# Reviewing an antibody Fv against a Streptosporangiaceae LTD domain-containing protein

The surface covered by this antibody Fv consisted mostly of loops, with a few strand residues, on an LTD domain-containing protein from Streptosporangiaceae. It mixed charged and aromatic side chains with exposed backbone.

Target sequence: MFSRLLASAVVTSAVLVPFAQPAAAAAPSVQITRIYYDSPGTDTRSNTVINREYVTIKNTNRVNINIGGWVLVDRSNHRYVFRAGQIIGAGKSLTIRTGKGTNTSTTLYQGRGWYVWNNDKDTAYLRKSNGALADYCSYNSTRTSYKNC

Starting Fv: VH: EVQLQESGPSLVKPSQTLSLTCSVTGDSITSDWWSWIRKFPGNKLEYMGYIRSKRRSFYHPSLKSRISITRDTSKNQYYLQLNSVTTEDTATYYCASKSLEVWGAGTTVTVSS VL: DIVLTQSPATLSVTPGDSVSLSCRASQSVNDYLHWYQQKSHESPRLLIKYASTLQSGIPSRFSGSGSGTDFTLSINSVETEDFGMYFCQQDLDVPFTFGGGTKLEIK

Folding the sequences together gives this model.
């Protein structure tokens, strides 16, 4: 719940916003909604298995947002840079898979031949092109393979 | 701030097992996956493998039959075991974070009779 | 395995010279190519991540360029502290690999 308080709130304007629960300063306009971090079994070079690892983000704003140059990154600085001109439509989600594939309107691929996300503890950070934090989501469990954020 | 430090023997005889420890401070070893790299005489670097969880590791194919990387979360340490060493395993051994941003100081291991 | 070939093997320069070090990959690594410096008796230090992203604390005289198979590390006006080994490294596919290195030495 508190994990979403970092969206772009400029301290000088936050006082005039009607009091709202999280976090907020307002909820981030582009949020991390899920991290699927642990494929079952032994790590393999299989692209299918590597692609079971993903992060989903959602534009909760009522307008399209250009996320070109934004960065999805883990605690260990393994990054994916969104292509110039990448749009996430109003209310739409994008899934960023670790492995190889051809990008579609809903799914982007990092193109890696190996895993990125730790299977027990990590944090996904979504940063704007200027480096400002848009959202983050942390997990610390071996009991599940994913976290809804 | 994350810091890594290698420890273990500096001399190992051929055919024996090389065992090294990496001590991690400033973060839990469950927050990352952790690597072993070695540097041979002549400045060649080799990525040996990593540990991701207790039963999940990657090993360089040329080492797969004789390498083991394990961890102990209660001690915040992870380990390299390299069996049946030869003089060609003489190198400086480094532990490092998965992204290779944070490295230990390195420990030089000589394999010699 | 993805082979990274660095050239030249040795580069002898005078402080103040500007230099470029090459790394060529045997197949595309996109921008998953990173540069390290290693001085005598030290561990490797990350300089550039993802081909061109200068790391915090690294002097601005270092820069990186390239994508795919051809990459360059540039040092504008070499300082005496810059002498040592330079390695490129890829983490697109396992096994992760390093280049053979370029030794930057004083002329």
């Amino acid at each position: 719940m508190f994990s979403r308080l970092l969206a772009s709130a400029v301290v000088t304007s936050a006082v005039l916003v009607p009091f709202a629960q999280p976090a907020a300063a307002a909820a981030p306009s582009v949020q991390i909604t899920r991290i699927y971090y642990d494929s079952p079994g032994t790590d393999t070079r299989s692209n299918t298995v590597i692609n079971r690892e993903y992060v989903t983000i959602k534009n909760t704003n009522r307008v399209n947002i250009n996320i070109g140059g934004w960065v999805l990154v883990d605690r260990s600085n393994h990054r994916y840079v969104f292509r110039a001109g990448q749009i996430i439509g109003a209310g739409k989600s994008l899934t960023i898979r670790t492995g190889k594939g051809t990008n579609t309107s809903t799914t982007l691929y990092q193109g890696r031949g190996w895993y990125v996300w730790n299977n027990d503890k990590d944090t996904a950070y979504l940063r704007k092109s200027n480096g400002a934090l848009a959202d983050y989501c942390s997990y610390n469990s071996t009991r599940t393979s994913y976290k809804n954020c | 701030e994350v810091q890594l430090q290698e420890s273990g023997p500096s001399l190992v005889k051929p055919s024996q097992t090389l065992s090294l420890t990496c001590s991690v401070t400033g973060d839990s070893i469950t927050s990352d996956w952790w690597s072993w790299i070695r540097k041979f005489p002549g400045n060649k670097l080799e990525y040996m493998g990593y540990i991701r969880s207790k039963r999940r590791s990657f090993y360089h194919p040329s080492l797969k039959s004789r390498i083991s990387i394990t961890r102990d979360t209660s001690k915040n340490q992870y380990y390299l075991q390299l069996n049946s060493v030869t003089t060609e395993d003489t190198a400086t051994y480094y532990c490092a974070s998965k992204s290779l941003e944070v490295w230990g100081a390195g420990t030089t291991v000589t394999v010699s009779s | 395995d993805i082979v990274l070939t660095q050239s030249p093997a040795t580069l002898s320069v005078t402080p103040g010279d500007s230099v470029s070090l090459s790394c060529r990959a045997s197949q595309s690594v996109n921008d998953y190519l990173h540069w390290y410096q290693q001085k005598s008796h030290e561990s490797p230090r990350l300089l550039i991540k993802y081909a061109s992203t200068l790391q915090s604390g690294i002097p601005s005289r270092f820069s990186g360029s390239g994508s795919g198979t051809d990459f360059t590390l540039s040092i504008n006006s070499v300082e005496t502290e810059d002498f040592g080994m330079y390695f490129c490294q890829q983490d697109l596919d396992v096994p992760f690999t390093f280049g053979g290195g370029t030794k930057l030495e004083i002329k």

Every structure and effect on binding described here was predicted by computation, and none was measured. Numbering is sequential along each chain and follows no antibody scheme. Binder residues are marked VH or VL, and unmarked residues belong to the target.

## Trial 1: VH K54->R and VH F58->L

These CDR-H2 mutations ranked higher than the start and were carried forward. VH K54 had made no lasting contact, whereas arginine lay against N119 and T142 and hydrogen-bonded to the N119 backbone. VH L58 rested on W114 as phenylalanine had, while VH S31 lost contact with K121. Arginine's longer reach may explain the gain, although neither mutation was tested alone.

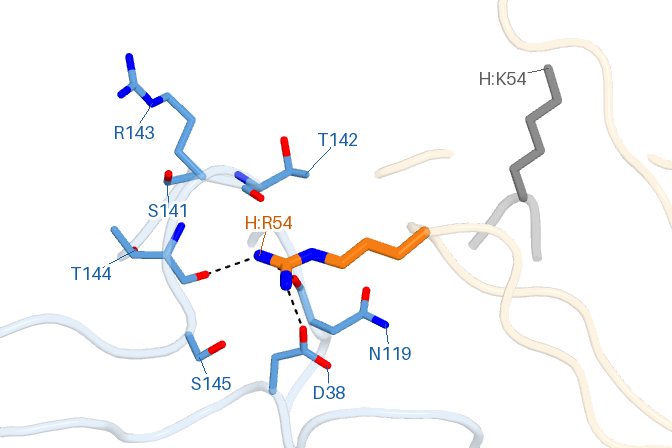
VH K54->R near N119 and T142, with the old binder laid onto the new pose (old side chain gray, new orange, target residues blue). These views use one predicted model apiece and draw its polar contacts as dashes; the text follows the consensus of the predictions, so the two can differ.

## Trial 2: VH S53->T and VH S99->D

Replacing both serines ranked far lower than the best design so far. VH S53 had hydrogen-bonded to N119 and D120, and VH S99, in CDR-H3, to the S76 backbone. The variant could not be placed reliably on the target. These close polar contacts may have left little room for branching or charge.

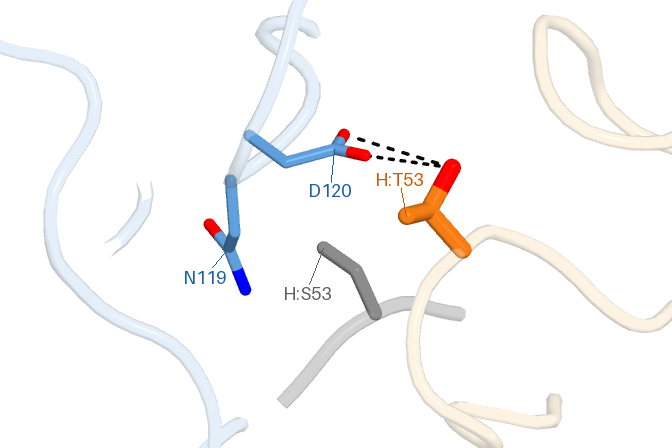
VH S53->T beside N119 and D120.

## Trial 3: VH Y50->P and VH S53->G

With proline and glycine in CDR-H2, the design ranked far lower. VH Y50 had packed against W114 and hydrogen-bonded to it, and VH S53 had bonded to N119 and D120. Both hydroxyls were removed, and no dependable pose emerged. Proline may also have distorted the backbone leading into the loop.

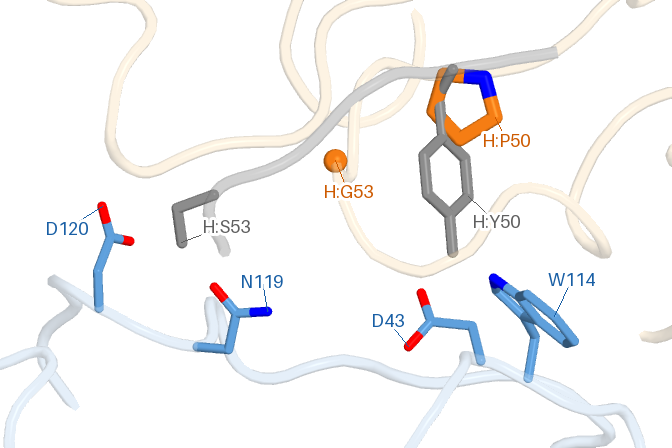
VH Y50->P and VH S53->G, laid onto the earlier pose, near W114, N119 and D120.

## Trial 4: VH L58->R and VH S99->K

Adding these two positive charges gave a far lower rank. VH L58 had covered part of W114, and VH S99 had bonded to the S76 backbone. The new contacts were uncertain, but long charged side chains plausibly made poor substitutes for a compact hydrophobe and a small hydroxyl.

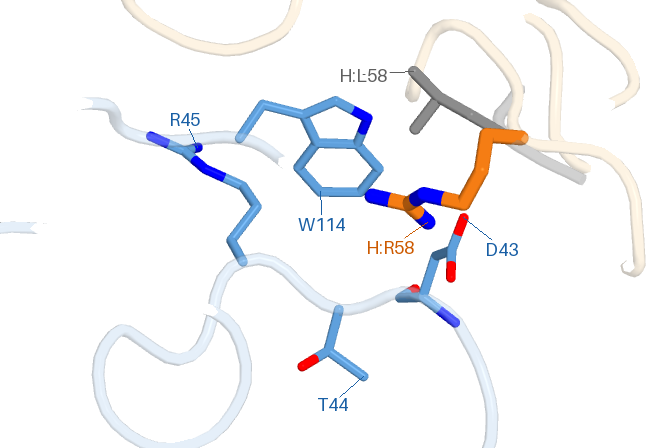
VH L58->R, laid onto the earlier pose, near D43, R45 and W114.

## Trial 5: VH W33->M and VL V94->N

The methionine and asparagine variant ranked far lower. VH W33, in CDR-H1, had leaned on Y115. VL V94, in CDR-L3, had touched R45 and W114 while its backbone bonded to R45. Losing nonpolar packing on either side of this aromatic patch could account for the drop, though the predicted complex was too uncertain to show it.

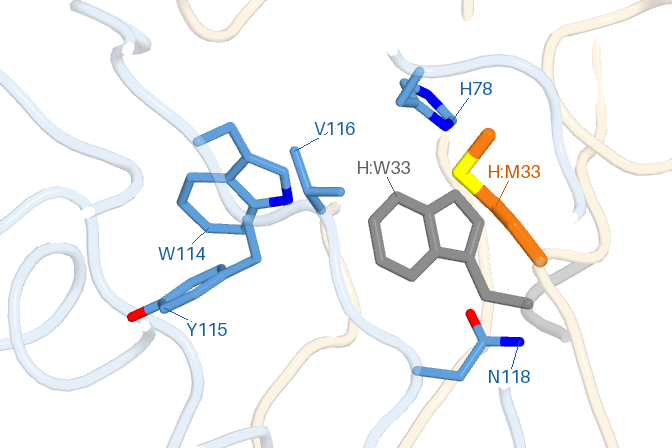
VH W33->M, laid onto the earlier pose, near H78, W114 and Y115.

## Trial 6: VH S31->V and VL L92->R

This pair ranked higher and became the best design so far. VH V31 kept the backbone hydrogen bond to N118 and added packing against K121. In CDR-L3, VL R92 retained leucine's backbone pairing with G113, gained a hydrogen bond to the G111 backbone and lay along K100.

The added contacts apparently outweighed both the like charge of K100 and a lost salt bridge between VL D31 and R79. Either mutation could have supplied the gain.

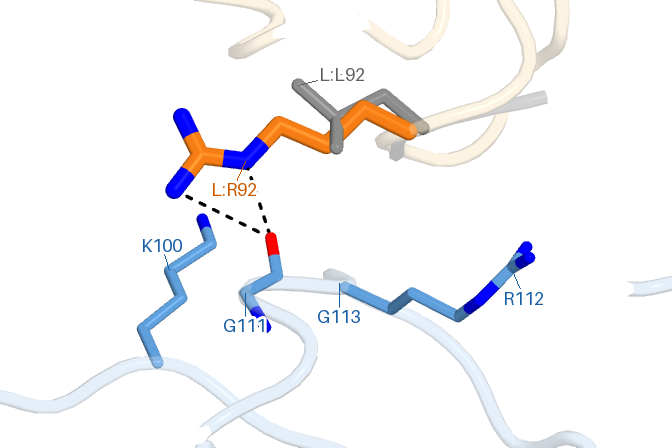
VL L92->R beside K100, G111 and G113.

## Trial 7: VL Y32->M and VL R92->F

Together these mutations ranked far lower. VL Y32, in CDR-L1, had packed against R112 and bonded to the Q110 backbone, while VL R92 had bonded to G111. No trustworthy pose was found. Neither new side chain can donate a hydrogen bond, which probably suited this exposed backbone poorly.

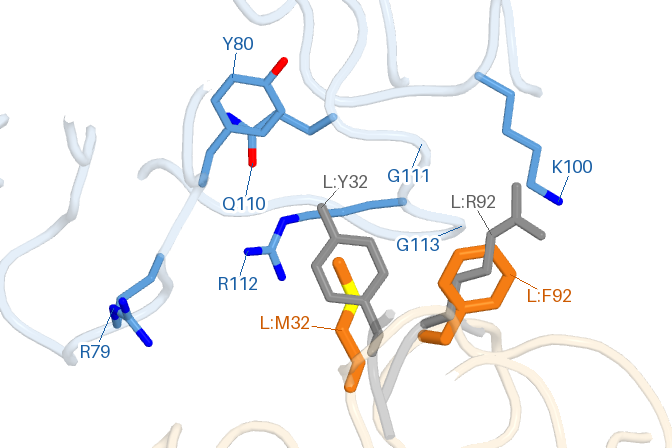
VL Y32->M and VL R92->F near K100, Q110, G111 and R112.

## Trial 8: VH R56->E, VL Y50->R and VL R92->Y

The triple mutant ranked far lower, and its placement was unresolved. VH R56 had formed a salt bridge with D43. VL Y50, in CDR-L2, had rested on R79 and bonded to the N77 and R79 backbone. The new charges could have repelled D43 and R79, and losing the VL R92 side chain beside G111 may have added to the cost.

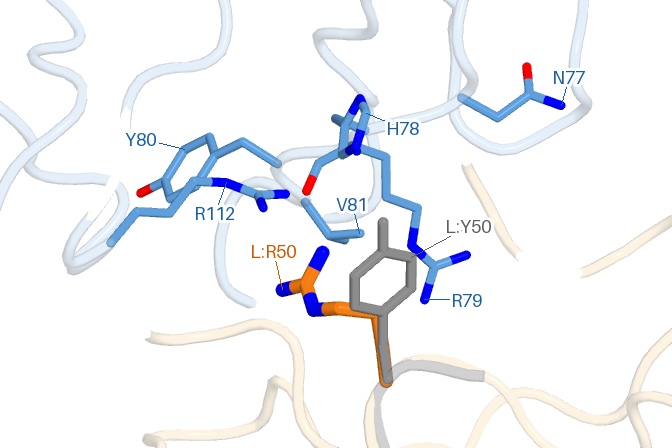
VL Y50->R, laid onto the earlier pose, near N77, R79 and R112.

## Trial 9: VH Y50->G and VL V94->I

This variant ranked about the same, and neither mutation was kept. VH G50 gave up tyrosine's hydrogen bond to W114, while VL I94 reproduced valine's contacts with R45 and W114. Elsewhere, VH R52 gained a salt bridge with D74 and contact with N118. The tyrosine seemed dispensable here, though those gains may have masked a loss.

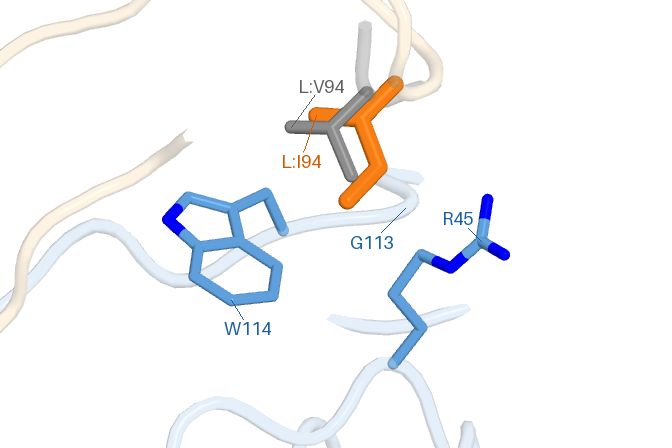
VL V94->I beside R45, G113 and W114.

## Trial 10: VH Y50->F and VL R92->Y

The two aromatic replacements ranked far lower and yielded no reliable complex. They removed the VH Y50 hydroxyl near W114 and the VL R92 side chain that had reached G111 and K100. Since even glycine had been tolerated at VH position 50, the VL mutation was the likelier cause.

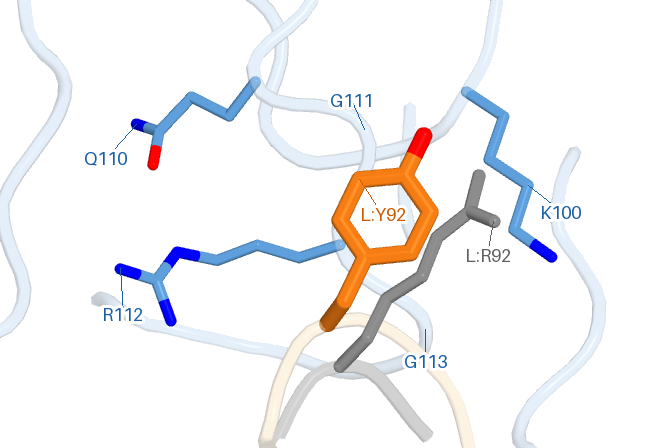
VL R92->Y near K100, G111 and G113.

## Trial 11: VH R56->T and VL Y50->W

With threonine and tryptophan, the design ranked far lower. VH T56 lost the D43 salt bridge and found no stable partner. VL W50 lay against N77 and R79 but lacked tyrosine's hydrogen bonds to their backbone. A new salt bridge from VH D27 to R75 and packing of VH E101 against N77 apparently did not make up for these polar losses.

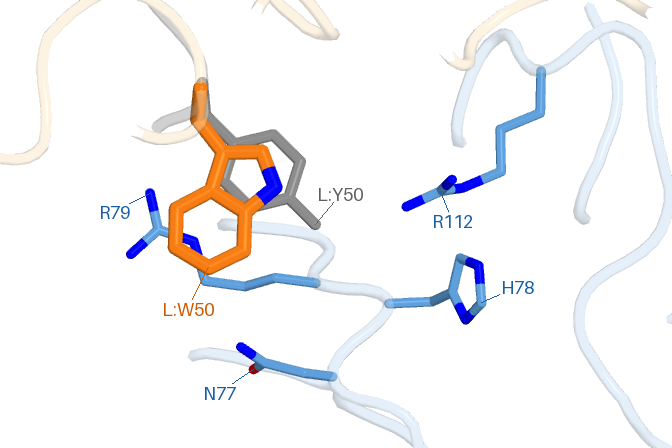
VL Y50->W beside N77, H78 and R79.

## Trial 12: VH R52->I, VL Y50->V and VL D93->E

These three mutations ranked far lower, leaving the pose in doubt. VH R52 had only grazed Y115, W117 and N118, and VL D93 had formed a salt bridge with K100. Valine could not supply the side-chain hydrogen bonds of VL Y50 to N77 and R79, which was one possible cause among the three changes.

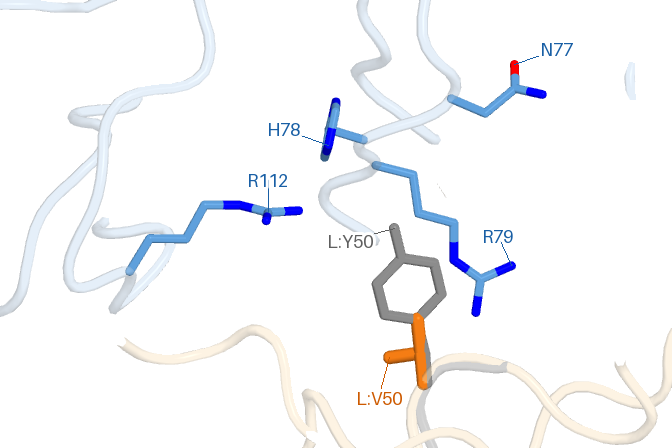
VL Y50->V, laid onto the earlier pose, near N77, H78 and R79.

## Trial 13: VL R92->L and VL V94->A

The CDR-L3 double mutant ranked far lower and could not be positioned with confidence. Leucine lacked arginine's donor for G111, and alanine offered R45 and W114 less surface than valine. Earlier designs had held a pose with VL L92, so the alanine or the combination probably contributed.

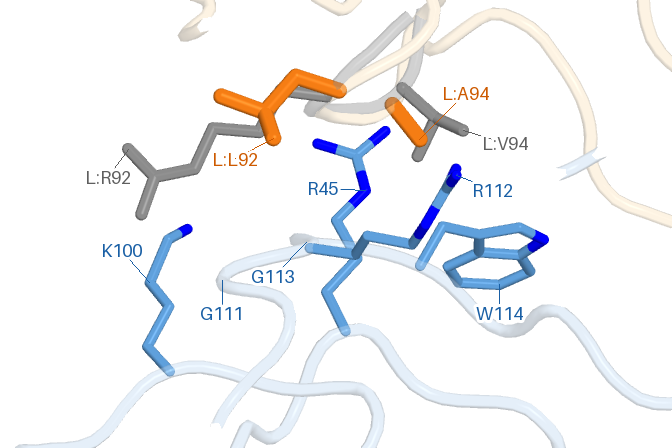
VL R92->L and VL V94->A near R45, K100, G111 and W114.

## Trial 14: VH S53->I and VL Y50->L

Introducing two aliphatic side chains brought a far lower rank. VH S53 had sat against D120, and VL Y50 had bonded to N77 and R79. No credible pose showed the new contacts, but both mutations put nonpolar groups where polar ones had met the target, a likely mismatch.

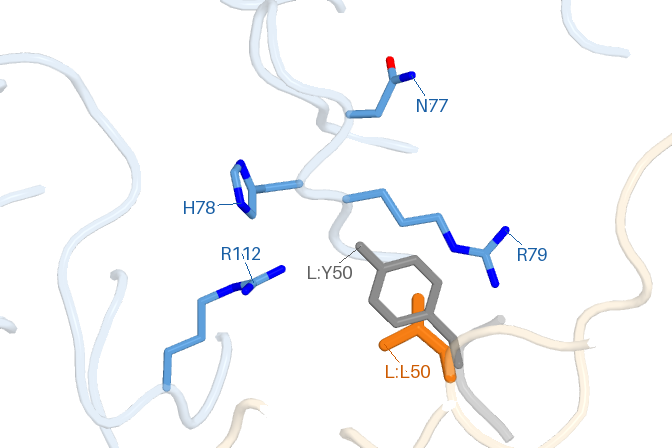
VL Y50->L, laid onto the earlier pose, near N77, R79 and R112.

## Trial 15: VH R52->M and VH R56->K

Exchanging these CDR-H2 arginines ranked higher, and both mutations were kept. VH M52 settled against N119, whereas arginine had only brushed Y115, W117 and N118. VH K56 gave up the D43 salt bridge and merely skimmed D38, S39, Y115 and N119.

Elsewhere, VH R55 formed a salt bridge with D38, and VL D31 regained its bridge to R79. Methionine may have eased charge crowding in this basic loop, but the contacts did not clearly explain the gain.

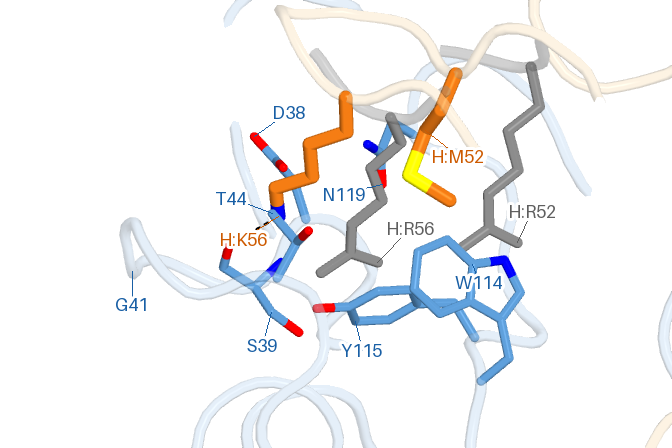
VH R52->M and VH R56->K near D38, Y115 and N119, with the old binder laid onto the new pose.

## Trial 16: VH S53->G, VH K56->F and VL Y50->D

This combination ranked higher and became the best design so far. VH F56 replaced lysine's glancing contacts with packing against P40 and W114, both natural partners for an aromatic ring. VL D50 traded tyrosine's hydrogen bonds to N77, R79 and R112 for a salt bridge with R79, while VL D31 lost its own. VH G53 stayed only lightly in touch with D120.

New contacts also joined VH D32 to R75, and VH W33 and VH K98 to S76. The aromatic packing and charge pairing were plausible contributors, although neither was isolated.

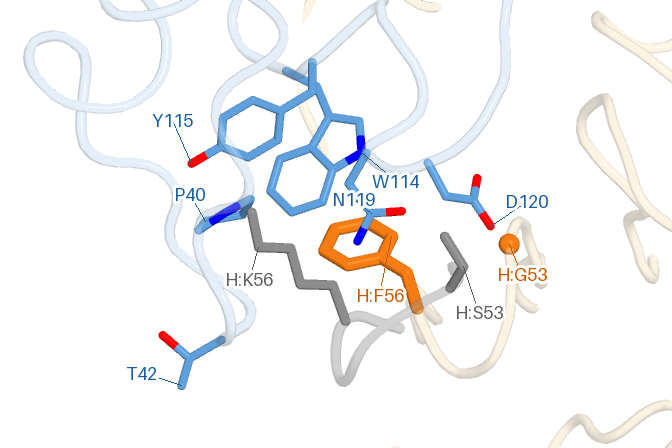
VH S53->G and VH K56->F near P40, W114 and D120, with the old binder laid onto the new pose.

## Trial 17: VH L58->V and VL R92->H

The valine and histidine variant ranked far lower. VH V58 still touched W114, and VL H92 kept the bonds to G111 and G113 but no longer reached K100. VH D32 shifted from R75 to S76, VH D27 took up a salt bridge with R75, and VH K98 lost contact with S76. These modest changes did not fully explain so large a drop.

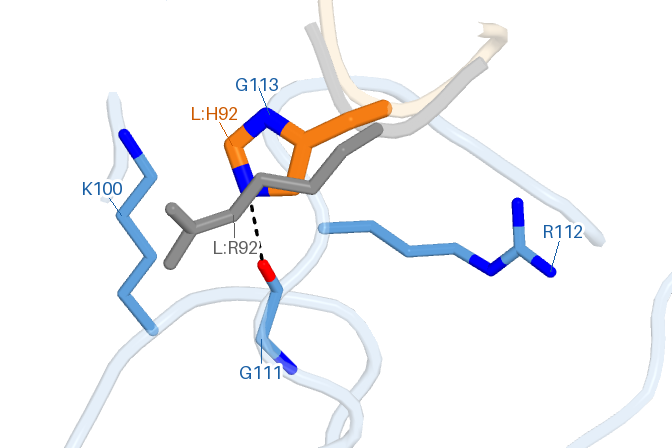
VL R92->H beside K100, G111 and G113.

## The final design

The best design overall came from trial 16. It ranked far higher than the start, and its interface was predicted with confidence. It carried S31->V, R52->M, S53->G, K54->R, R56->F and F58->L in VH, and Y50->D and L92->R in VL.

Final Fv: VH: EVQLQESGPSLVKPSQTLSLTCSVTGDSITVDWWSWIRKFPGNKLEYMGYIMGRRFSLYHPSLKSRISITRDTSKNQYYLQLNSVTTEDTATYYCASKSLEVWGAGTTVTVSS VL: DIVLTQSPATLSVTPGDSVSLSCRASQSVNDYLHWYQQKSHESPRLLIKDASTLQSGIPSRFSGSGSGTDFTLSINSVETEDFGMYFCQQDRDVPFTFGGGTKLEIK

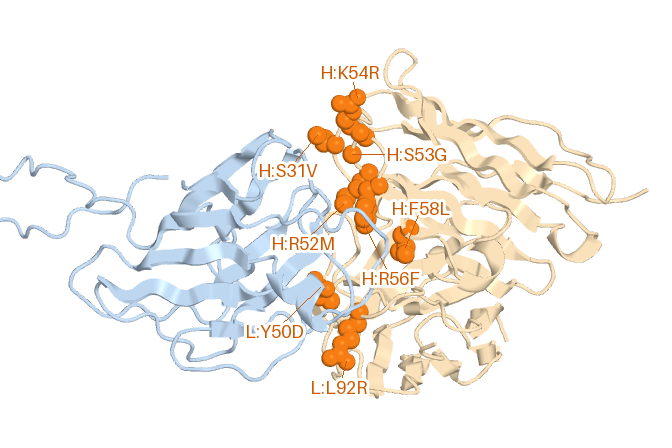
The final complex, with the target pale blue, the binder pale orange and side chains that differ from the start as orange spheres.

## What this target wants from a binder

The predictions favored a nonpolar rim around W114, formed by VH W33, VH F56, VH L58, VL V94 and VL F96. They also favored acidic partners for the basic residues: VH D32 for R75, VL D50 for R79 and VL D93 for K100. Exposed backbone was met by hydrogen-bond donors, with VH S99 at S76, VL Y32 at Q110 and VL R92 at G111. VH V31 and VH M52 added packing against K121 and N118, respectively.

Arginine was preferred at VL position 92 despite nearby K100, as every variant that replaced it ranked far lower. The predictions also disfavored variants with branched residues at VH 53, charges at VH 99, asparagine or alanine at VL 94, or arginine, tryptophan or an aliphatic residue at VL 50. Every trial combined mutations, so these preferences remain inferences and may depend on context: VH S53->G appeared in both a far lower and a higher ranking design.